# Side-chain preferences of a nanobody against a Yersiniaceae DUF306 protein

The target is a DUF306 domain-containing protein from Yersiniaceae, possibly represented here by a single domain, and the binder is a 119-residue nanobody (VHH).

Target sequence: MKKVFILIFGAVITMSSYASNEYYCKTAIKTDRTIKSVAKDRAWLGIIKVTDYGNGFTVHFDGHYNMQDFDSGKISPVGQKGHMNIKTESDSSITEYFKYDSTYRLFNYVNNKKRFDLNLYACESKDGTLIKKL

Starting nanobody: QVQLAETGGGLVQPGGARTLSCAASESIASIFIMGWYRQAPGKPRELVAEIFIDGFTMYGDSLKGRFTISRDNAANTVNLQMNNLAPEDTALYYCNALEIRDKKLNEYWGQGTQVTVSS

Predicted structure:
């Protein structure tokens, strides 16, 4: 369920769905941790959409950059301002998902080796609204 | 164009400590990633530490705990504290910065500062 309901605060988890907000992260930097050359390991991916559904988020690539979407699942508090989850993506792949204040971060591992990290900054809604804090 | 200048290198005895400093010619408050890399002769350049604009840090393998990166936006510097140095830490240490300006990813490197740990 992605729609906003008038009873959002009283909802007892319909698939853990709350009001969803779409943010456009204008600074998305991917670092390939398998590449030795520092000059070639980092890329700016342009604007990346994030759907933040309150207790988790989805990073959308829509097939661009040979990347599928990454969904955090339910994130839980870590430290003072962060939320995180570790999710199995496939039989050999896991991803650590982080939301800190107004940023999103992913660490992807394949066969227990770090493959890449993705850091998303400058995330704004379509109407200019800043990311809601949890 | 950001220019980076490293200081703090030199000769140090095994087990010793050293702080490297990287001064930037422009404000670092809006720079997304700054870091330290090192290169020993005949080896590829490798990650030592990175610090992100939100304060998140990453370290090269087996360096966490001995090395600490920090940024000082007021002093416009990024610092690397290195403890318990060993001959294997001998290298040319480079400061690096990554920013997006005018819709381009801009990467800047300093000239490097040599750290030599005597055997």
């Amino acid at each position: 369920m992605k729609k906003v309901f008038i009873l959002i605060f009283g909802a007892v988890i319909t698939m853990s769905s709350y009001a969803s907000n779409e943010y456009y992260c204008k600074t998305a930097i991917k670092t390939d941790r398998t590449i030795k050359s520092v000059a070639k390991d980092r890329a700016w991916l342009g604007i990346i959409k994030v759907t933040d559904y309150g207790n988790g988020f989805t990073v959308h690539f829509d097939g661009h950059y040979n990347m599928q979407d990454f969904d955090s699942g339910k994130i839980s508090p870590v430290g003072q301002k962060g939320h995180m989850n570790i999710k199995t993506e496939s039989d050999s792949s896991i991803t650590e998902y982080f939301k800190y204040d107004s940023t999103y971060r992913l660490f992807n591992y394949v066969n227990n080796k770090k493959r890449f990290d993705l850091n998303l900054y400058a995330c704004e809604s379509k109407d200019g609204t800043l990311i809601k804090k949890l | 164009q950001v220019q980076l200048a490293e200081t703090g290198g030199g000769l140090v005895q095994p087990g010793g400590a050293r702080t490297l400093s990287c001064a930037a010619s422009e404000s670092i408050a809006s720079i997304f990633i700054m870091g330290w890399y090192r290169q020993a002769p005949g080896k590829p350049r490798e990650l030592v530490a990175e610090i992100f604009i939100d304060g998140f840090t990453m370290y090269g393998d087996s360096l966490k705990g001995r090395f600490t990166i920090s940024r000082d936006n007021a002093a416009n510097t990024v610092n690397l504290q290195m403890n318990n140095l060993a001959p294997e830490d001998t290298a040319l240490y480079y400061c690096n910065a990554l920013e997006i300006r005018d819709k381009k990813l801009n990467e800047y490197w300093g000239q490097g500062t040599q750290v030599t740990v005597s055997s």

Residues are numbered sequentially along each chain, without an antibody numbering scheme. All structures and effects described here are model-based predictions, and none has been tested experimentally.

The site lies mostly on the target's strands, which present nonpolar and aromatic residues (I29, A43, W44, Y100, F107, Y121), polar ones (T27, T103, N119) and charged ones (R42, R105, K114, D117). Its loops add K26, R33, V38 and D41. The starting nanobody meets target I29 with CDR1, the region around R105, F107 and Y121 with CDR2, and R42 and W44 with CDR3, while its framework covers target V38. Each mutant is built on the running best, initially the starting design, and compared with it.

## 1. F52H

Grafting F52H onto the starting design improves its predicted grip on the target. In CDR2, F52 packs against target N119 and Y121. Histidine gives up N119 but stays against Y121 and forms a hydrogen bond to it. A ring with polar nitrogens plausibly suits tyrosine, which offers both an aromatic face and a hydroxyl. F52H is carried forward.

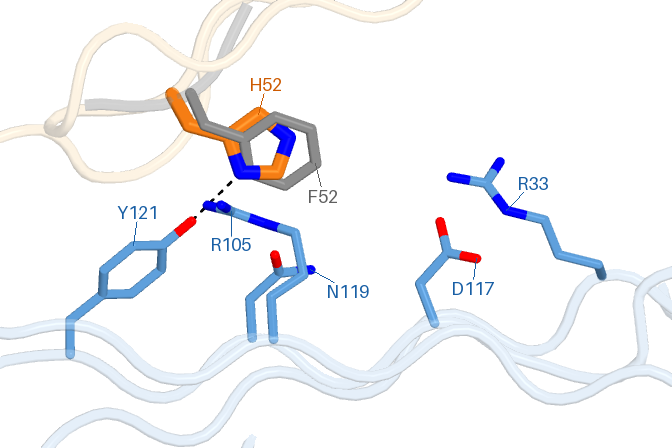
F52H near target N119 and Y121, with the old side chain in gray, the new one in orange and target residues in blue. Each close-up shows one of several predicted models, with close polar atoms joined by dashes; only those that persist from model to model count as bonds in the text.

## 2. L98Y

The binder is altered by L98Y, and its modelled grip is thereby tightened. Leucine and tyrosine at this CDR3 position both lie against target R42, so the visible changes are elsewhere. Binder F32 and L105 gain packing on target I29, and binder I33 on R42. Meanwhile, binder Y37 loses a hydrogen bond to R42, and binder K103 its packing on target W44. The benefit may come from this resettling of neighbours. L98Y joins the running best.

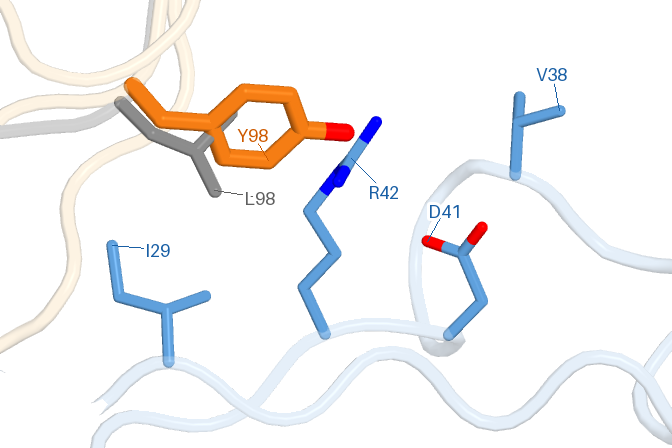
L98Y with target I29, V38, D41 and R42.

## 3. F32G

Under F32G, predicted binding is essentially unaffected. The CDR1 phenylalanine covers target T27, I29 and Y121, whereas glycine only grazes Y121. However, binder H52 and D54 gain packing on Y121, and binder K103 returns to target W44. These gains may offset the loss of the ring. The mutation is not kept.

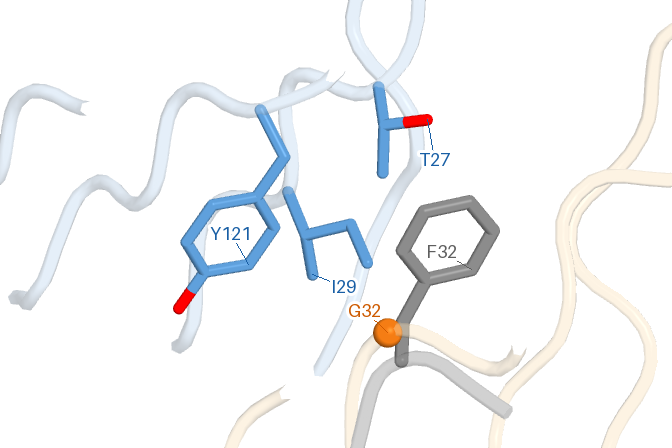
F32G with target T27, I29 and Y121.

## 4. F32P

In silico, F32P should raise affinity for the target. Proline leaves target Y121 but still packs on T27 and I29, and binder H52 and D54 again close in on Y121. Comparison with glycine suggests that both substitutions make room for CDR2, while only proline preserves nonpolar contact at position 32. It may also stiffen CDR1. The running best now carries F32P/F52H/L98Y.

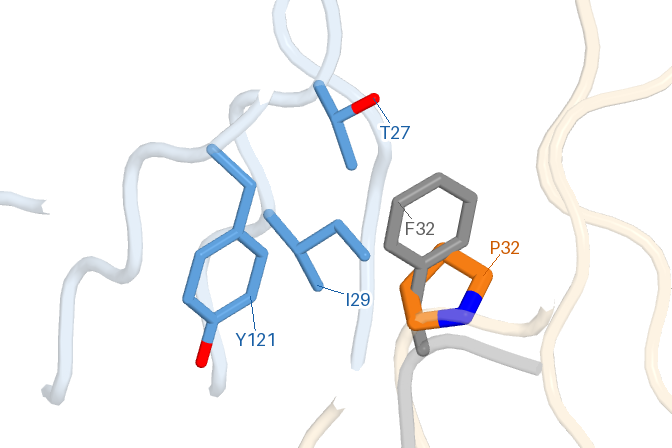
F32P with target T27, I29 and Y121.

## 5. M58E

With M58E on the binder, computed binding is flat against the running best. In CDR2, M58 rests on target R33. Glutamate forms salt bridges with R33 and K114, and binder L105 gains contact with target W44. The new carboxylate also lies close to target D117, and this repulsion, along with the cost of shedding water, may cancel the attraction. M58 stays.

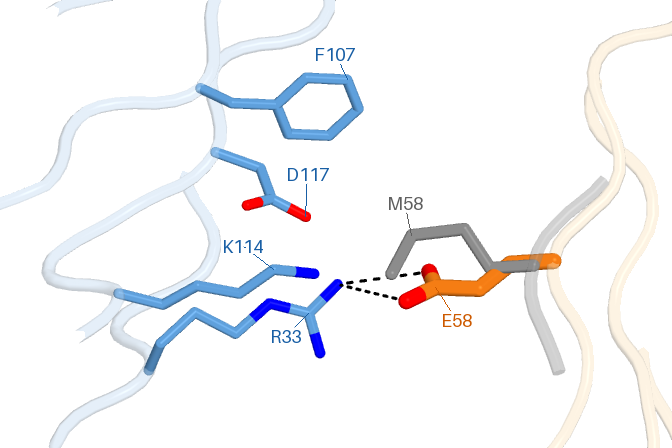
M58E with target R33, K114 and D117.

## 6. Y98T

Grafting Y98T onto the running best leaves its predicted grip about the same. Threonine replaces packing on target R42 with a hydrogen bond to it. Target I29 loses binder P32 and L105 but gains binder I100, and binder E107 approaches the like-charged target D41. An aromatic ring therefore seems dispensable here. Tyrosine and threonine share a hydroxyl that leucine lacks, but the contacts do not establish this as the cause. Y98 is retained.

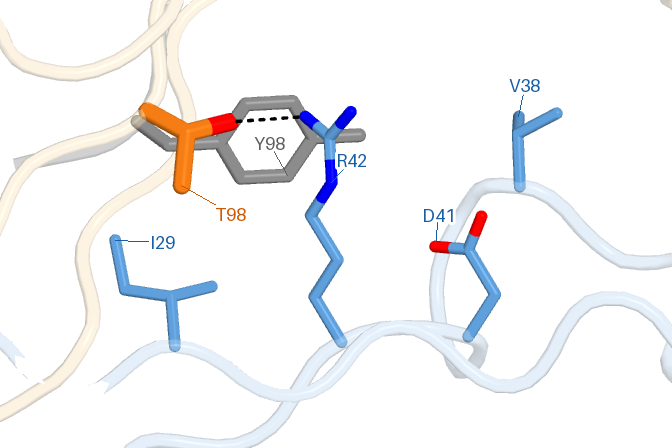
Y98T with target I29, V38, D41 and R42.

## 7. H52F

The binder is altered by H52F, a reversion, and its predicted grip is thereby loosened. Phenylalanine packs on target N119 and Y121 as it originally did, and the hydrogen bond to Y121 disappears. New contact between binder I100 and target I29 does not make up the difference. Histidine is thus preferred in both sequence backgrounds, which supports a role for its hydrogen bond. H52 stays.

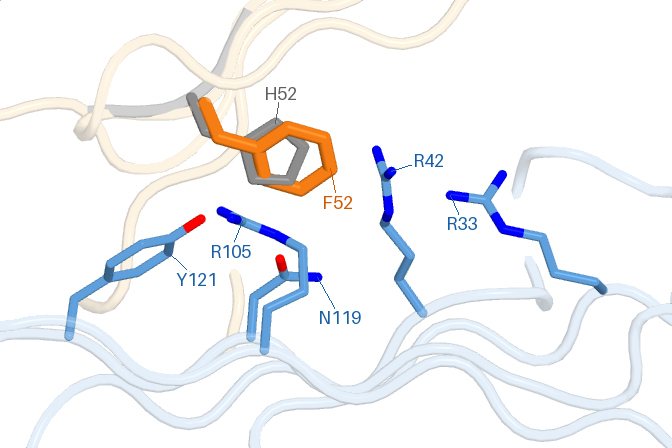
H52F near target N119 and Y121.

## 8. D54W

Under D54W, binding is predicted to be far worse. In CDR2, D54 hydrogen-bonds to target T103, forms a salt bridge with R105, and packs on T103 and Y121. Tryptophan keeps only the packing. Elsewhere, binder M58 reaches target K114, and binder I100 replaces P32 against target I29. The large loss suggests that added surface cannot stand in for a carboxylate beside this arginine and threonine. The mutant is discarded.

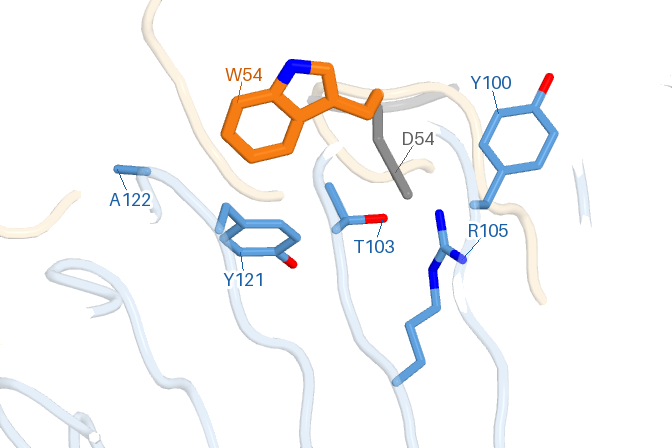
D54W with target T103, R105 and Y121.

## 9. L105Q

In silico, L105Q should not appreciably alter affinity. In CDR3, L105 lies across target I29, R42 and A43. Glutamine instead packs on target W44 and hydrogen-bonds to its backbone. Binder Y98 also bonds to that backbone and, together with binder I100, takes up contact with I29. The loop appears to exchange one arrangement for an equivalent one, and L105 is retained.

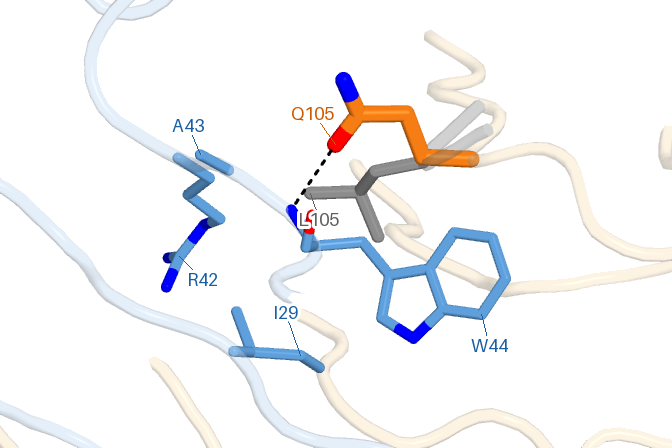
L105Q with target I29, R42, A43 and W44.

## 10. M58F

With M58F on the binder, predicted binding is level with the running best. Phenylalanine keeps methionine's contact with target R33 and extends to K114, while binder P32 slips off target I29. Aromatic rings can pair well with cationic side chains, but neither a ring nor a carboxylate brings a net gain here, suggesting a permissive position. M58 stays.

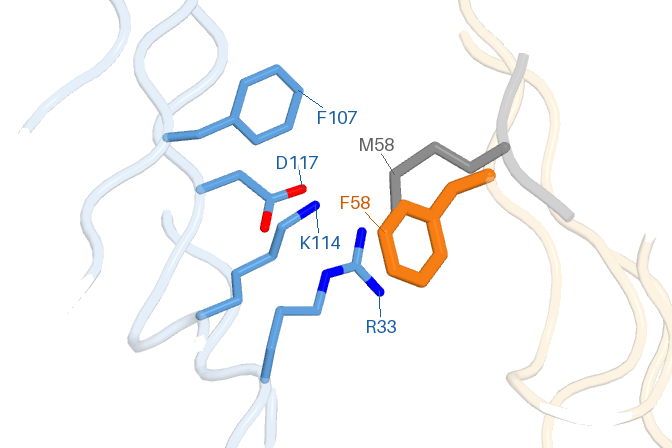
M58F with target R33 and K114.

## 11. I100L

Grafting I100L onto the running best leaves its modelled grip much as it was. Both isomers pack on target T27 and W44 from CDR3. Their similar size and nonpolar character seem to matter more than where the side chain branches. I100 is retained.

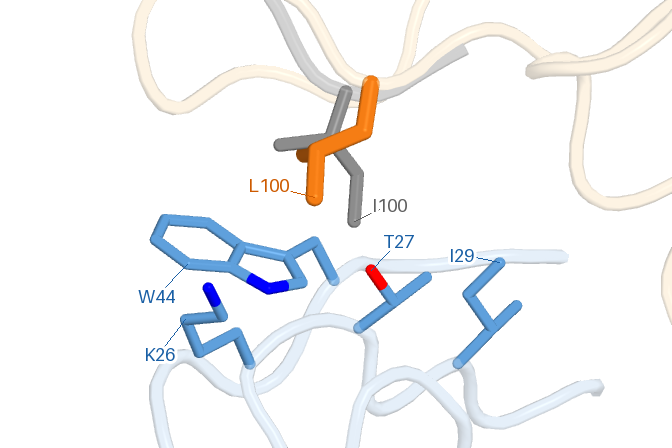
I100L with target T27 and W44.

## 12. I100R

The binder is altered by I100R, and its computed grip is thereby weakened. Arginine hydrogen-bonds to target T27 and the backbone of K26. It still lies on W44, which binder L105 now also reaches, but isoleucine's packing on T27 is lost. The new bonds may not repay the cost of placing a long, charged side chain on this partly nonpolar patch. The mutant is discarded.

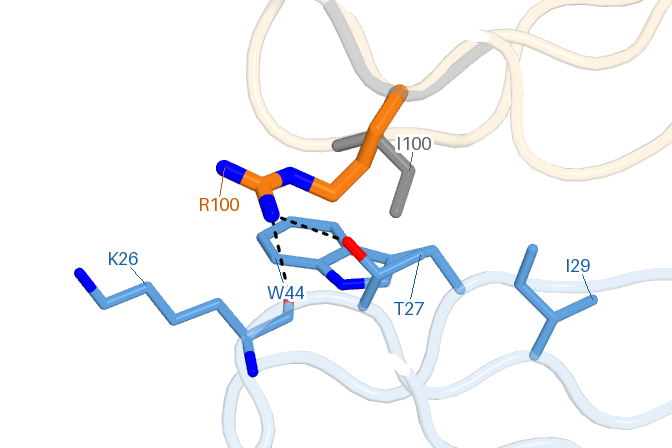
I100R with target K26, T27 and W44.

## 13. D54G

Under D54G, predicted binding is far worse. Glycine loses aspartate's interactions with target T103, R105 and Y121 and merely brushes target Y100. Binder M58 also leaves target R33. Since both a very large and a minimal replacement cause a steep drop, the likeliest common cause is loss of the carboxylate and its polar bonds. D54 stays.

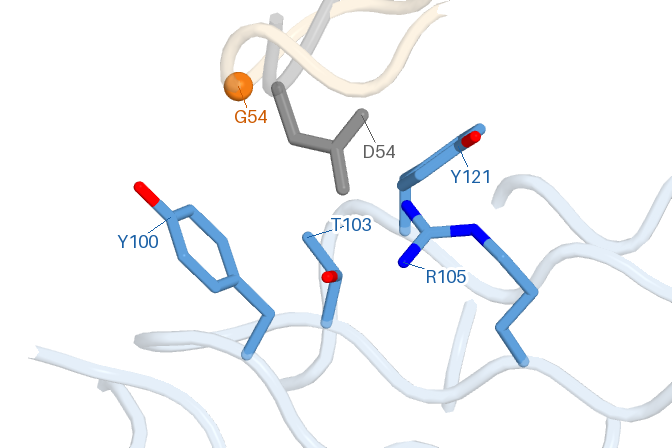
D54G with target Y100, T103, R105 and Y121.

## 14. I100T

In silico, I100T should leave affinity about the same. Threonine preserves isoleucine's packing on target T27 and W44, adds a hydrogen bond to T27, and touches target I29, which binder P32 releases. Polarity thus appears acceptable in a compact, uncharged side chain that keeps the packing. The running best is unchanged.

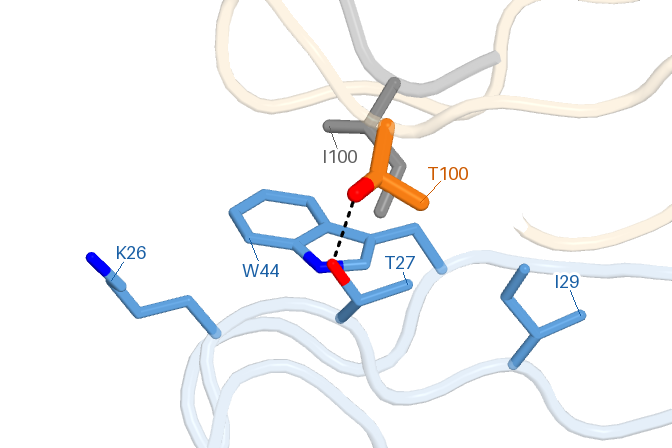
I100T with target T27, I29 and W44.

## 15. E50P

With E50P on the binder, predicted binding is sharply down against the running best. At the base of CDR2, E50 forms a salt bridge with target R42. The mutant adopts a different pose, in which proline makes only glancing contact with target E96. Proline removes the charge and may also distort the nanobody's strand, so the salt bridge cannot be singled out as the cause. E50 stays.

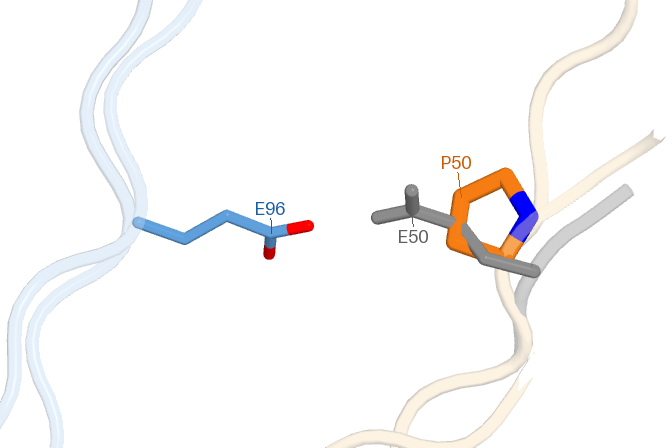
E50P near target E96, with the old binder laid onto the new pose.

## 16. K103V

Grafting K103V onto the running best makes no real difference to its predicted grip. This CDR3 lysine only skims target W44, as does valine. The position seems too peripheral for a nonpolar side chain to profit from the tryptophan, and the mutation is not kept.

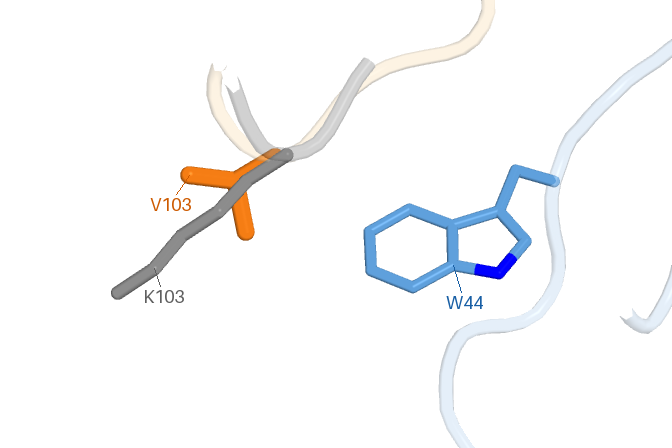
K103V near target W44.

## 17. K103T

The binder is altered by K103T, and its modelled grip stays about as it was. Threonine, like lysine, scarcely reaches target W44. Charged, nonpolar and polar residues all behave alike here, consistent with a position that contributes little to the interface. K103 is retained.

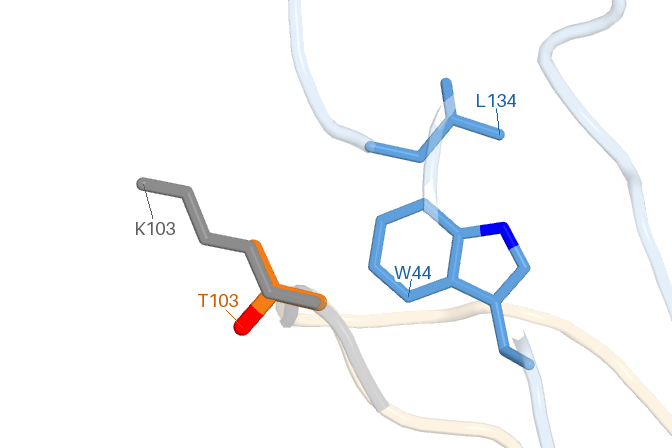
K103T with target W44 and L134.

## 18. I100G

Under I100G, computed binding is worse. Glycine all but loses isoleucine's contact with target T27 and W44. Binder L105 gains packing on W44, but binder H52 and D54 lose packing on target Y121. Removing the side chain may therefore unsettle the interface beyond CDR3. I100 stays.

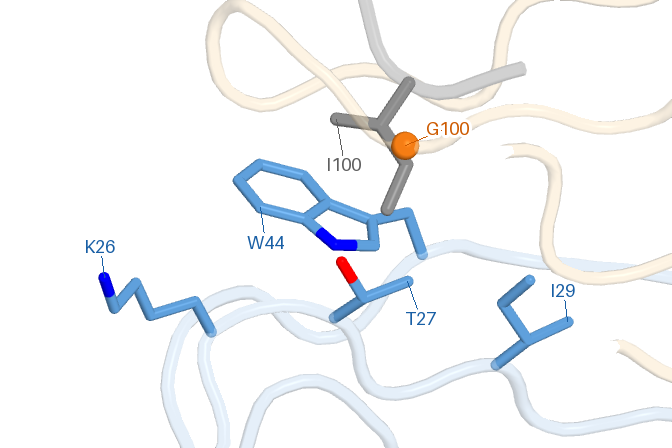
I100G with target T27 and W44.

## The best design and the target's preferences

The best design carries F32P/F52H/L98Y. It is predicted to bind far better than the starting nanobody, and its interface is modelled with confidence.

Best design: QVQLAETGGGLVQPGGARTLSCAASESIASIPIMGWYRQAPGKPRELVAEIHIDGFTMYGDSLKGRFTISRDNAANTVNLQMNNLAPEDTALYYCNAYEIRDKKLNEYWGQGTQVTVSS

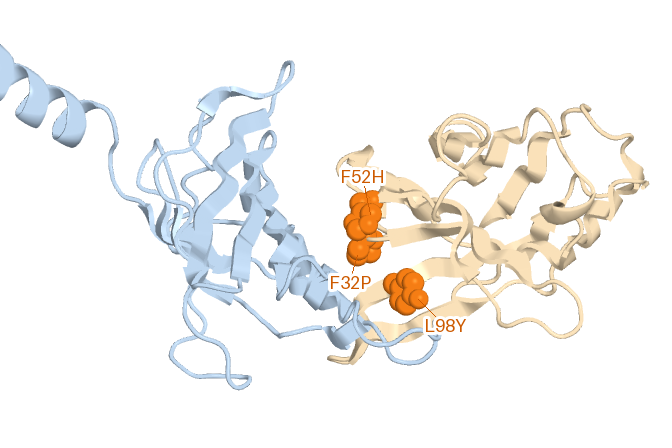
The final complex, with the target in pale blue, the binder in pale orange and side chains that differ from the start as orange spheres.

The predictions favor a polar core in CDR2: aspartate at binder position 54 to engage target T103 and R105, and histidine at 52 to pack on and hydrogen-bond to target Y121. They also favor keeping binder E50 opposite target R42, although only proline was tried in its place.

Around this core, they favor compact packing. Proline at binder position 32 covers target T27 and I29 without crowding Y121, and position 100 suits a modest, uncharged side chain such as isoleucine, leucine or threonine against target T27 and W44. At binder position 98, tyrosine is preferred to leucine beside target R42, and threonine serves about as well as tyrosine. Binder positions 58, 103 and 105 tolerate the substitutions tried. Binder I33, Y37, R45, I53, F56 and W109 also pack on the target, but their preferences remain untested.

The models argue most strongly against replacing binder D54 or placing proline at 50, and also against phenylalanine at 52 and arginine or glycine at 100. New hydrogen bonds and salt bridges do not by themselves ensure better predicted binding, particularly when they displace packing or bring like charges together.